Biochemist: The target is HpaR, the homoprotocatechuate degradation operon regulator: MPRPRTPPASPVPQPAPRARRNLPLLLLQARGGLIARFRPVLKKTGLTEQQFRILRALDVYGTLEPREICSICHISSPSLAGVLARMEALDLVCRERLKGDQRRQHVSLTPRAVGMFKDVSGDLEDVYRQLEADLGPEFVAEVYAMLDRLLAVLHPPGDAGAEPEDA

The starting design is a 75-residue minibinder: MTPSELASLHLHNLQRLVNYVIDQARRGLMTRESKKFYLEFARRALRRLGRAYGYLSPEDQRAYDELMRKIEREL

This is the structural model for those sequences.
Amino acid sequence: MPRPRTPPASPVPQPAPRARRNLPLLLLQARGGLIARFRPVLKKTGLTEQQFRILRALDVYGTLEPREICSICHISSPSLAGVLARMEALDLVCRERLKGDQRRQHVSLTPRAVGMFKDVSGDLEDVYRQLEADLGPEFVAEVYAMLDRLLAVLHPPGDAGAEPEDA
Amino acid sequence: MTPSELASLHLHNLQRLVNYVIDQARRGLMTRESKKFYLEFARRALRRLGRAYGYLSPEDQRAYDELMRKIEREL
């Protein structure tokens, strides 16, 4: 009479499923599709999408420190220095030092940049209006809420628990 | 653009942002963490704008003071 074998079917750790949909790729594709809707606005300004993010943030907040721009615009600190230098060369931003320390610089829009943004603000609103028309305003609101919940876990705003130099 | 006009522009931009954030949070469309992040940024930006407070009209000075109180209340 053969002995029952200890079943080798006890849970073998499953490797991560390779058939799983690639979530980072889906997000990349979604971002790409959204940016494409803004392409006419970017073309009209002659700015890259990254430069336009900085312009929008400064339009809202007026004056920002470089590290605040990194946080709000999701731009790495090494990348930001080059991006700001190019924007300054284009007369779009100016920088003020308070104490001769580069970390204490404040960045703001030039009058040229304020005017440029004003010229395209209607076009920008039209892009959002068309997105709501295409997707439905309730679905757009759900996307914002879903992304906000996702980012609260994956990339908490204001950086988790650290107290940066606030004074 | 004059310093007064620029200050007024940024004040009104901050008003729109703050009102939007409060509304979204009250409707359950924004997390508590995101609300705090945007309001703290707005508070810092509004404090910097305070360097130009004297250039604001009396109406905009009242709006400035009200906006600061609103941010502090919501934080």
């Amino acid at each position: 009479m053969p002995r029952p074998r200890t079943p080798p079917a006890s849970p073998v750790p499953q490797p991560a499923p390779r058939a799983r949909r690639n979530l980072p790729l889906l997000l990349l594709q979604a971002r790409g599709g959204l940016i494409a809707r803004f392409r006419p606005v970017l073309k009209k300004t002659g700015l890259t999408e990254q430069q336009f993010r900085i312009l929008r943030a400064l339009d809202v907040y007026g004056t920002l420190e470089p590290r605040e721009i990194c946080s709000i615009c999701h731009i790495s600190s090494p990348s930001l220095a080059g991006v700001l230098a190019r924007m300054e060369a284009l007369d779009l931003v100016c920088r003020e030092r308070l104490k001769g320390d580069q970390r204490r610089q404040h960045v703001s829009l030039t009058p040229r940049a304020v005017g440029m943004f004003k010229d395209v603000s209607g076009d920008l609103e039209d892009v959002y209006r068309q997105l709501e028309a295409d997707l439905g305003p309730e679905f757009v609101a759900e996307v914002y809420a879903m992304l906000d919940r996702l980012l609260a876990v994956l990339h908490p705003p204001g950086d988790a628990g650290a107290e940066p130099e606030d004074a | 653009m004059t310093p007064s006009e620029l200050a007024s522009l940024h004040l009104h931009n901050l008003q729109r942002l703050v009102n939007y954030v409060i509304d979204q949070a009250r409707r359950g469309l924004m997390t508590r963490e995101s609300k705090k992040f945007y309001l703290e940024f707005a508070r810092r930006a509004l404090r910097r704008l305070g360097r130009a407070y004297g250039y604001l009209s009396p109406e905009d000075q009242r709006a400035y003071d009200e906006l600061m109180r609103k941010i502090e209340r919501e934080l």

How does it sit?

Structural biologist: Every structure here, and every gain, loss or neutral effect, is computed rather than measured. The binder's first helix lays H10, N13, L14 and L17 along target residues D59 to G62. Its loop residue T31 and nearby S34 hydrogen-bond to target D148. Its second helix covers target Y61 and I72, then extends R44 and R48 toward the target's acidic E65 and E68 patch.

Biochemist: Binder R48 forms salt bridges with those glutamates, touches target H106 and hydrogen-bonds to the target's T63 backbone. Does the R48Y mutant retain less affinity than the parent?

Structural biologist: Yes, it is predicted to retain far less. No reliable pose emerges, but losing a positive charge beside an acidic patch is a plausible cause.

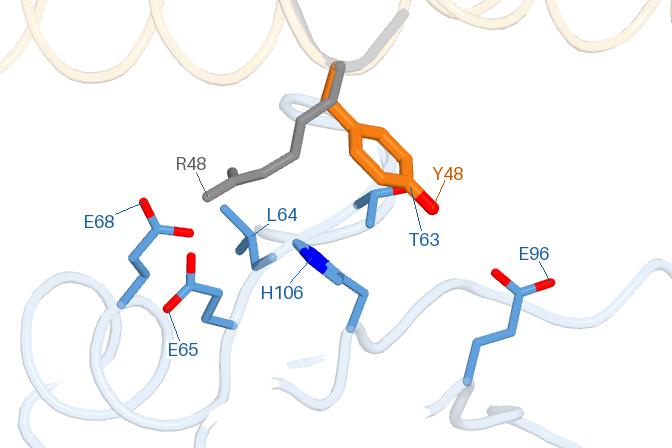
R48Y overlaid on the parent's pose near target T63, E65, E68 and H106, with the old side chain gray, the new one orange and target residues blue. These views use one predicted model apiece and draw its polar contacts as dashes; a bond that most other predictions lack is treated as absent in the text.

Biochemist: Binder F37, in the second helix, rests against target I72, P157 and G158. Any binding benefit from F37V?

Structural biologist: None, it's a large predicted liability. The mutant's placement is uncertain; valine may be too short to cover the surface the ring reaches.

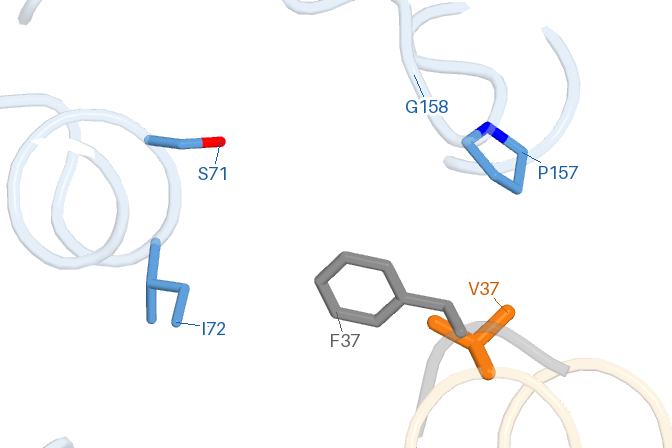
F37V beside target S71, I72, P157 and G158.

Biochemist: Binder L9, in the first helix, only grazes target V114. Does L9Y reduce affinity?

Structural biologist: No, predicted affinity increases. Tyrosine lies against target D59, V114 and K118 and hydrogen-bonds to D59. Its greater reach and polar tip probably make better use of this site. This mutant becomes the parent.

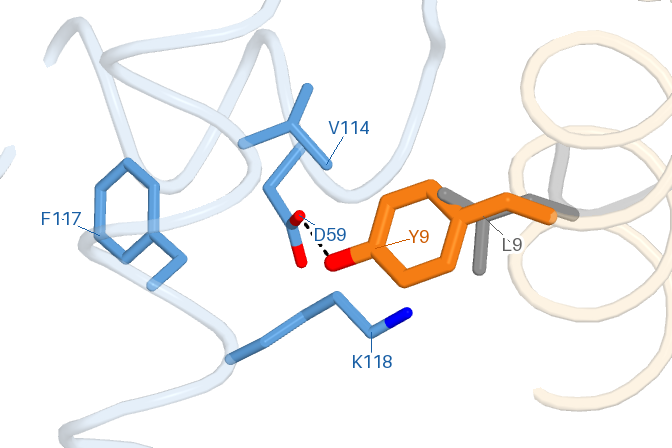
L9Y among target D59, V114, F117 and K118.

Biochemist: In this parent, binder R48 keeps its contacts and also hydrogen-bonds to target H106. How does R48Y alter the interaction here?

Structural biologist: The modelled interaction is greatly diminished. Tyrosine touches target T63 and H106 and hydrogen-bonds to E96, apparently a poor exchange for the salt bridges. Binder H10 also loses its bond to the target's D59 backbone.

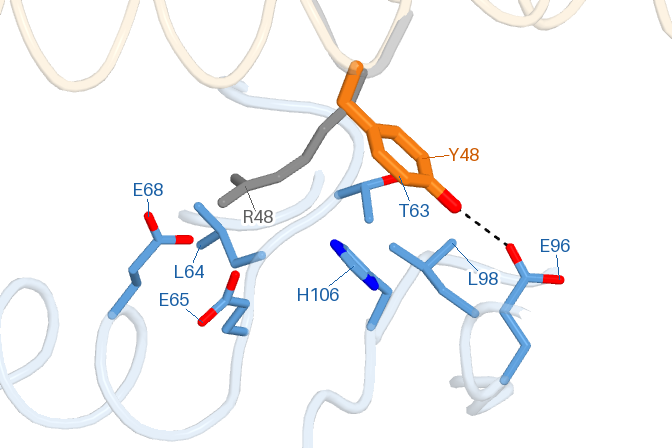
R48Y near target T63, E65, E68, E96 and H106.

Biochemist: Binder Y38, in the second helix, just brushes target Y61. What's Y38I likely to do to binding?

Structural biologist: Likely nothing, by prediction. Isoleucine makes similarly faint contact, suggesting the ring adds little to the interface. The parent keeps Y38.

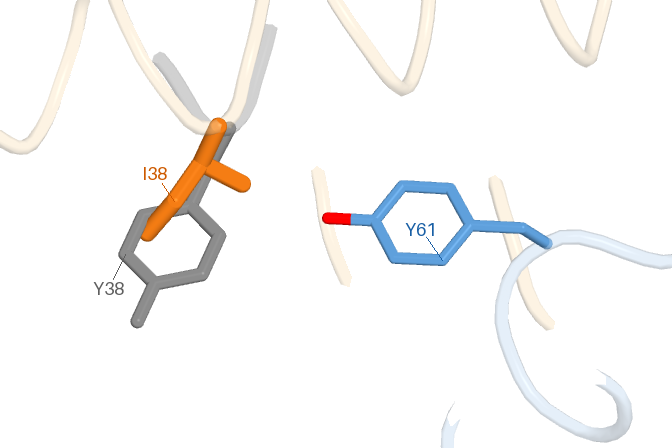
Y38I beside target Y61.

Biochemist: Binder M30, in the loop, scarcely meets target D148. Does M30Q retain less affinity than the parent?

Structural biologist: Yes, its computed affinity is much lower. Glutamine also hardly reaches D148. Binder F41 gains contact with target L64, but binder T31 loses its backbone hydrogen bond to D148, so methionine may help shape the loop.

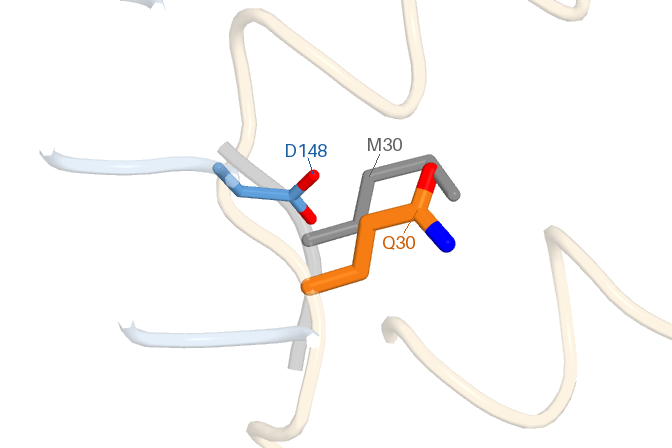
M30Q near target D148.

Biochemist: Binder E33, early in the second helix, has no persistent target contact in this parent. Any benefit from E33Q?

Structural biologist: Yes, a predicted benefit. Glutamine hydrogen-bonds to the target's H155 backbone. Its amide can donate a hydrogen bond where glutamate cannot, and removing negative charge near target D148 may also help. E33Q is carried forward with L9Y.

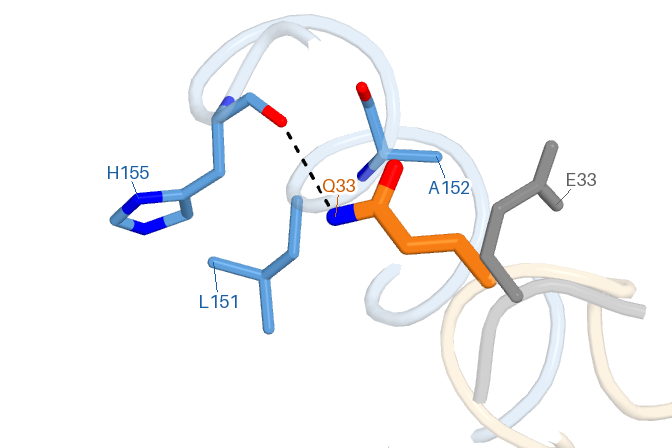
E33Q alongside target L151, A152 and H155.

Biochemist: Binder R48 still engages target T63, E65, E68 and H106. Does R48Y reduce affinity in this background?

Structural biologist: Yes, predicted affinity falls sharply. Tyrosine again touches target T63 and H106 and bonds to E96, while binder H10 loses its hold on target D59. The consistent penalty suggests this patch needs arginine's charge and reach.

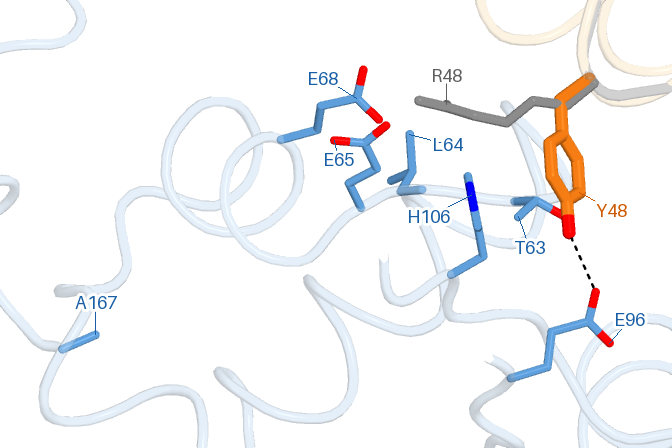
R48Y among target T63, E65, E68, E96 and H106.

Biochemist: Binder Y9 hydrogen-bonds to target D59 and leans on V114 and K118. How does Y9R alter the interaction?

Structural biologist: The computed interaction is much weaker. Arginine forms a salt bridge with target D59, but the ring's packing disappears and the binder shifts. Binder H10 loses packing against D59, and binder R48 its hydrogen bond to target H106, although binder F41 gains target L64. Charge pairing apparently cannot replace the ring's fit.

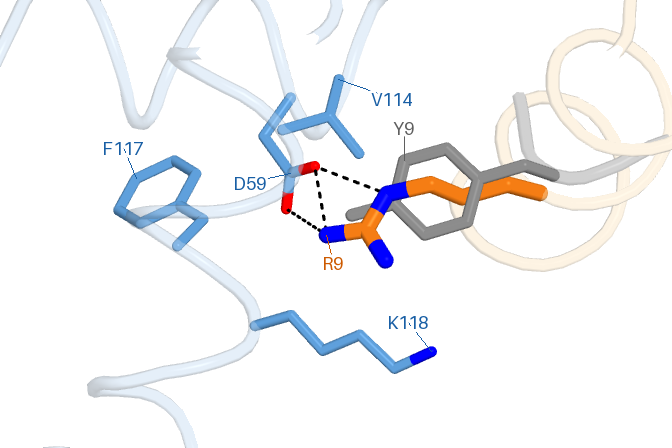
Y9R near target D59, V114, F117 and K118.

Biochemist: Binder loop residue T31 bonds to target D148 through backbone and side chain, and nestles against D148 and R149. What's T31S likely to do?

Structural biologist: Little or nothing is expected. Serine gives up the packing but preserves the hydrogen bonds, which suggests the hydroxyl matters more than the methyl group. T31 stays.

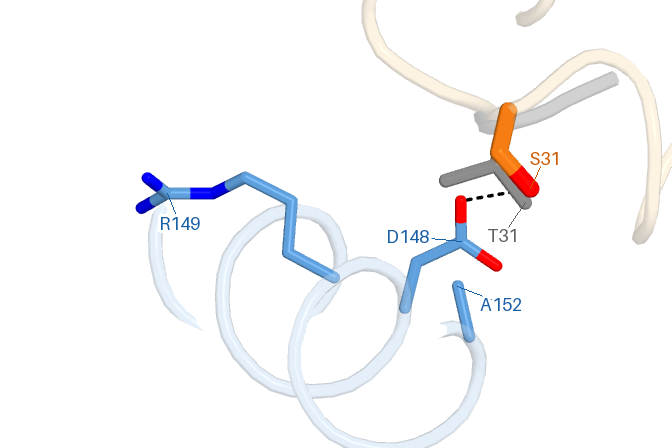
T31S beside target D148, R149 and A152.

Biochemist: Binder N13, in the first helix, hydrogen-bonds to the target's D59 backbone and touches V60. Does N13V retain less affinity than the parent?

Structural biologist: Yes, far less is predicted, and no dependable binding arrangement appears. Valine's side chain cannot make that hydrogen bond, and its branching suits helices poorly; either could contribute.

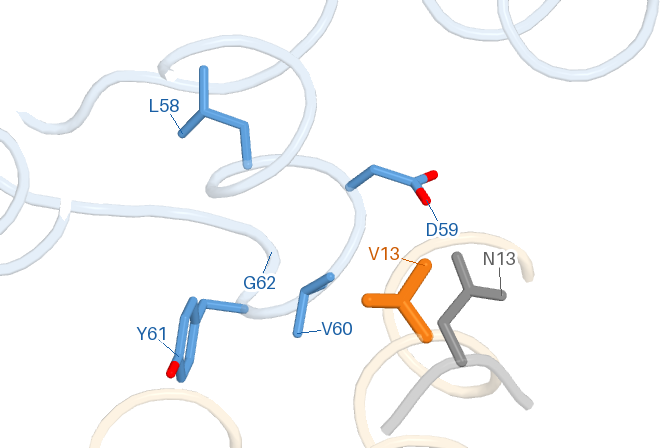
N13V alongside target D59, V60, Y61 and G62.

Biochemist: Back to binder M30, with its glancing contact to target D148. Any benefit from M30S?

Structural biologist: None, it's a predicted liability. Serine skims D148 too, so the contacts don't explain the loss. With glutamine also unfavorable, methionine's nonpolar side chain may support the binder's own structure.

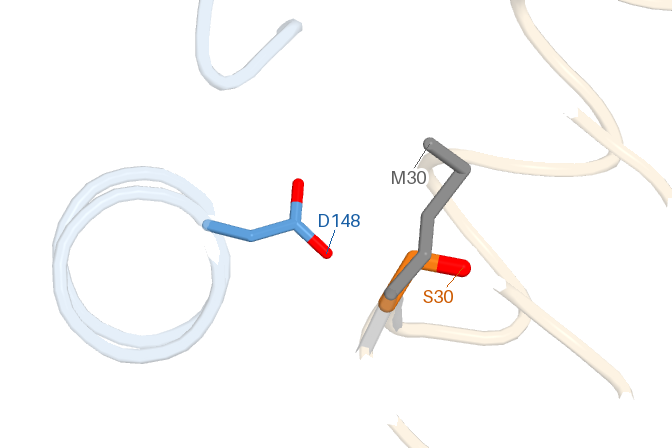
M30S near target D148.

Biochemist: Binder T31 still bonds to target D148 and adjoins R149. Does T31R reduce affinity?

Structural biologist: Yes, modelled affinity decreases. Arginine touches both residues but loses the hydrogen bonds and puts positive charge beside target R149, probably adding repulsion.

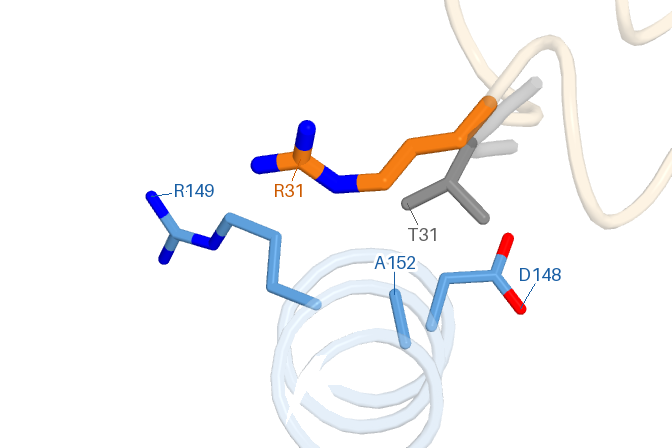
T31R beside target D148, R149 and A152.

Biochemist: Binder S34, in the second helix, also hydrogen-bonds to target D148. How does S34Y alter the interaction?

Structural biologist: The predicted interaction is severely diminished. Tyrosine spreads over target D148, L151, A152 and P157 and bonds to the H155 backbone, but the bond to D148 is gone. Broader contact seems unable to replace a small, well-placed hydroxyl.

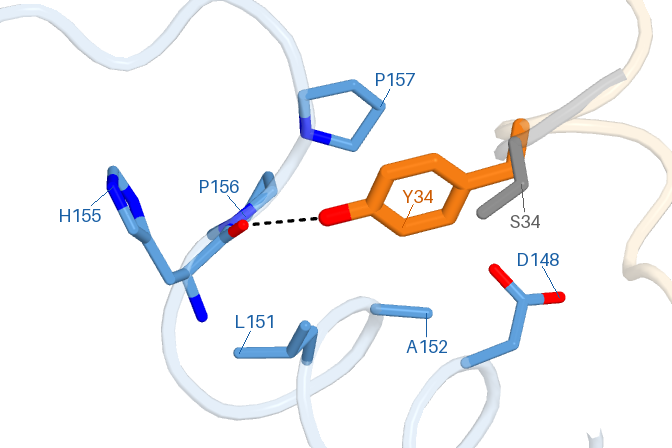
S34Y among target D148, L151, A152, H155 and P157.

Biochemist: Binder F41, midway along the second helix, sits against target Y61, E68 and I72. What's F41I likely to do to binding?

Structural biologist: Likely enhance it, the predictions say. Isoleucine keeps target Y61 and I72 and leaves E68, while binder F37 gains contact with target S71. The smaller side chain may fit this nonpolar patch more snugly without crowding the glutamate. This change joins the parent.

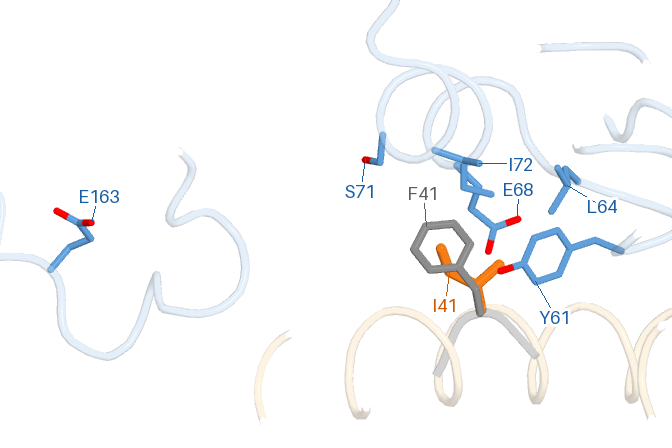
F41I near target Y61, E68, S71 and I72.

Biochemist: Binder L14, in the first helix, lies against target Y61. Does L14K retain less affinity than the parent?

Structural biologist: Yes, it is expected to retain much less. Lysine still touches Y61 and adds a bond to its backbone, but binder H10 loses target D59 and binder F37 loses target I72. A charge at this nonpolar contact may unsettle the wider interface.

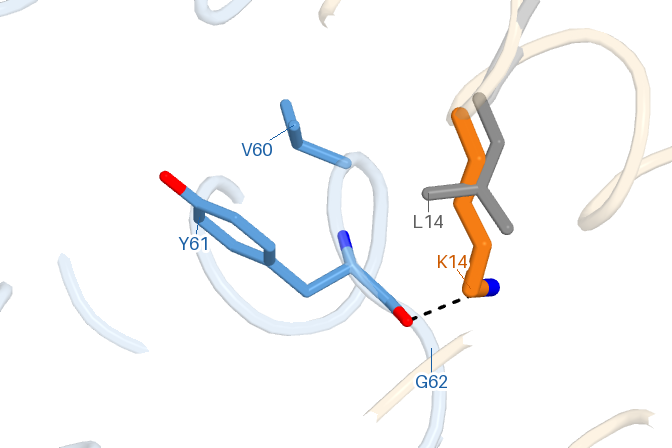
L14K beside target V60, Y61 and G62.

Biochemist: Which design ranks best overall?

Structural biologist: The one carrying L9Y, E33Q and F41I, which has a confidently modelled interface and is predicted to bind far better than the start: MTPSELASYHLHNLQRLVNYVIDQARRGLMTRQSKKFYLEIARRALRRLGRAYGYLSPEDQRAYDELMRKIEREL

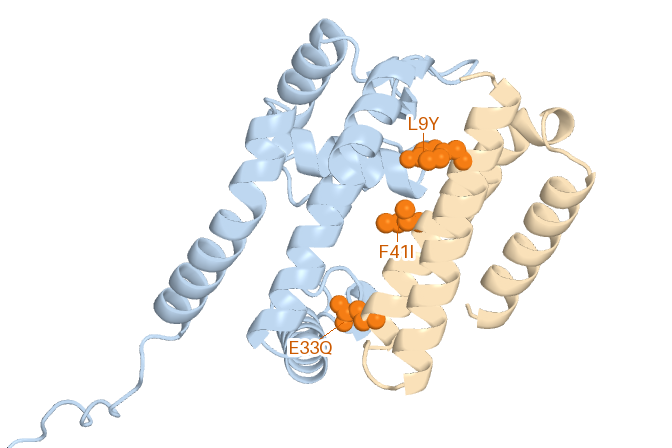
The whole final complex, with the target pale blue, the binder pale orange and the L9Y, E33Q and F41I side chains as orange spheres.

Biochemist: What does this target want from a binder?

Structural biologist: The predictions favor a nonpolar center surrounded by well-placed polar contacts. Binder L14, L17, F37, I41 and A45 cover the target's V60, Y61 and I72, with phenylalanine preferred over valine at 37 but isoleucine over phenylalanine at 41. Around target D59, they favor binder Y9, which both packs and hydrogen-bonds, with H10 and N13 bonding to the target's backbone.

Target E65, E68 and E96 pair with binder arginines 44, 48 and 51 in the best design, though only R48 is tested by a change. Target D148 suits small hydroxyl side chains at binder positions 31 and 34, with methionine kept at 30. Binder position 33 favors glutamine over glutamate, although in the best design it rests on target A152, so the bond to target H155 may not be essential.

The predictions argue against removing the charge at binder position 48 or the amide at 13, adding positive charge at 9, 14 or 31, making 30 polar, or putting a bulky ring at 34. A new hydrogen bond or salt bridge seldom seems to pay when it costs established contacts.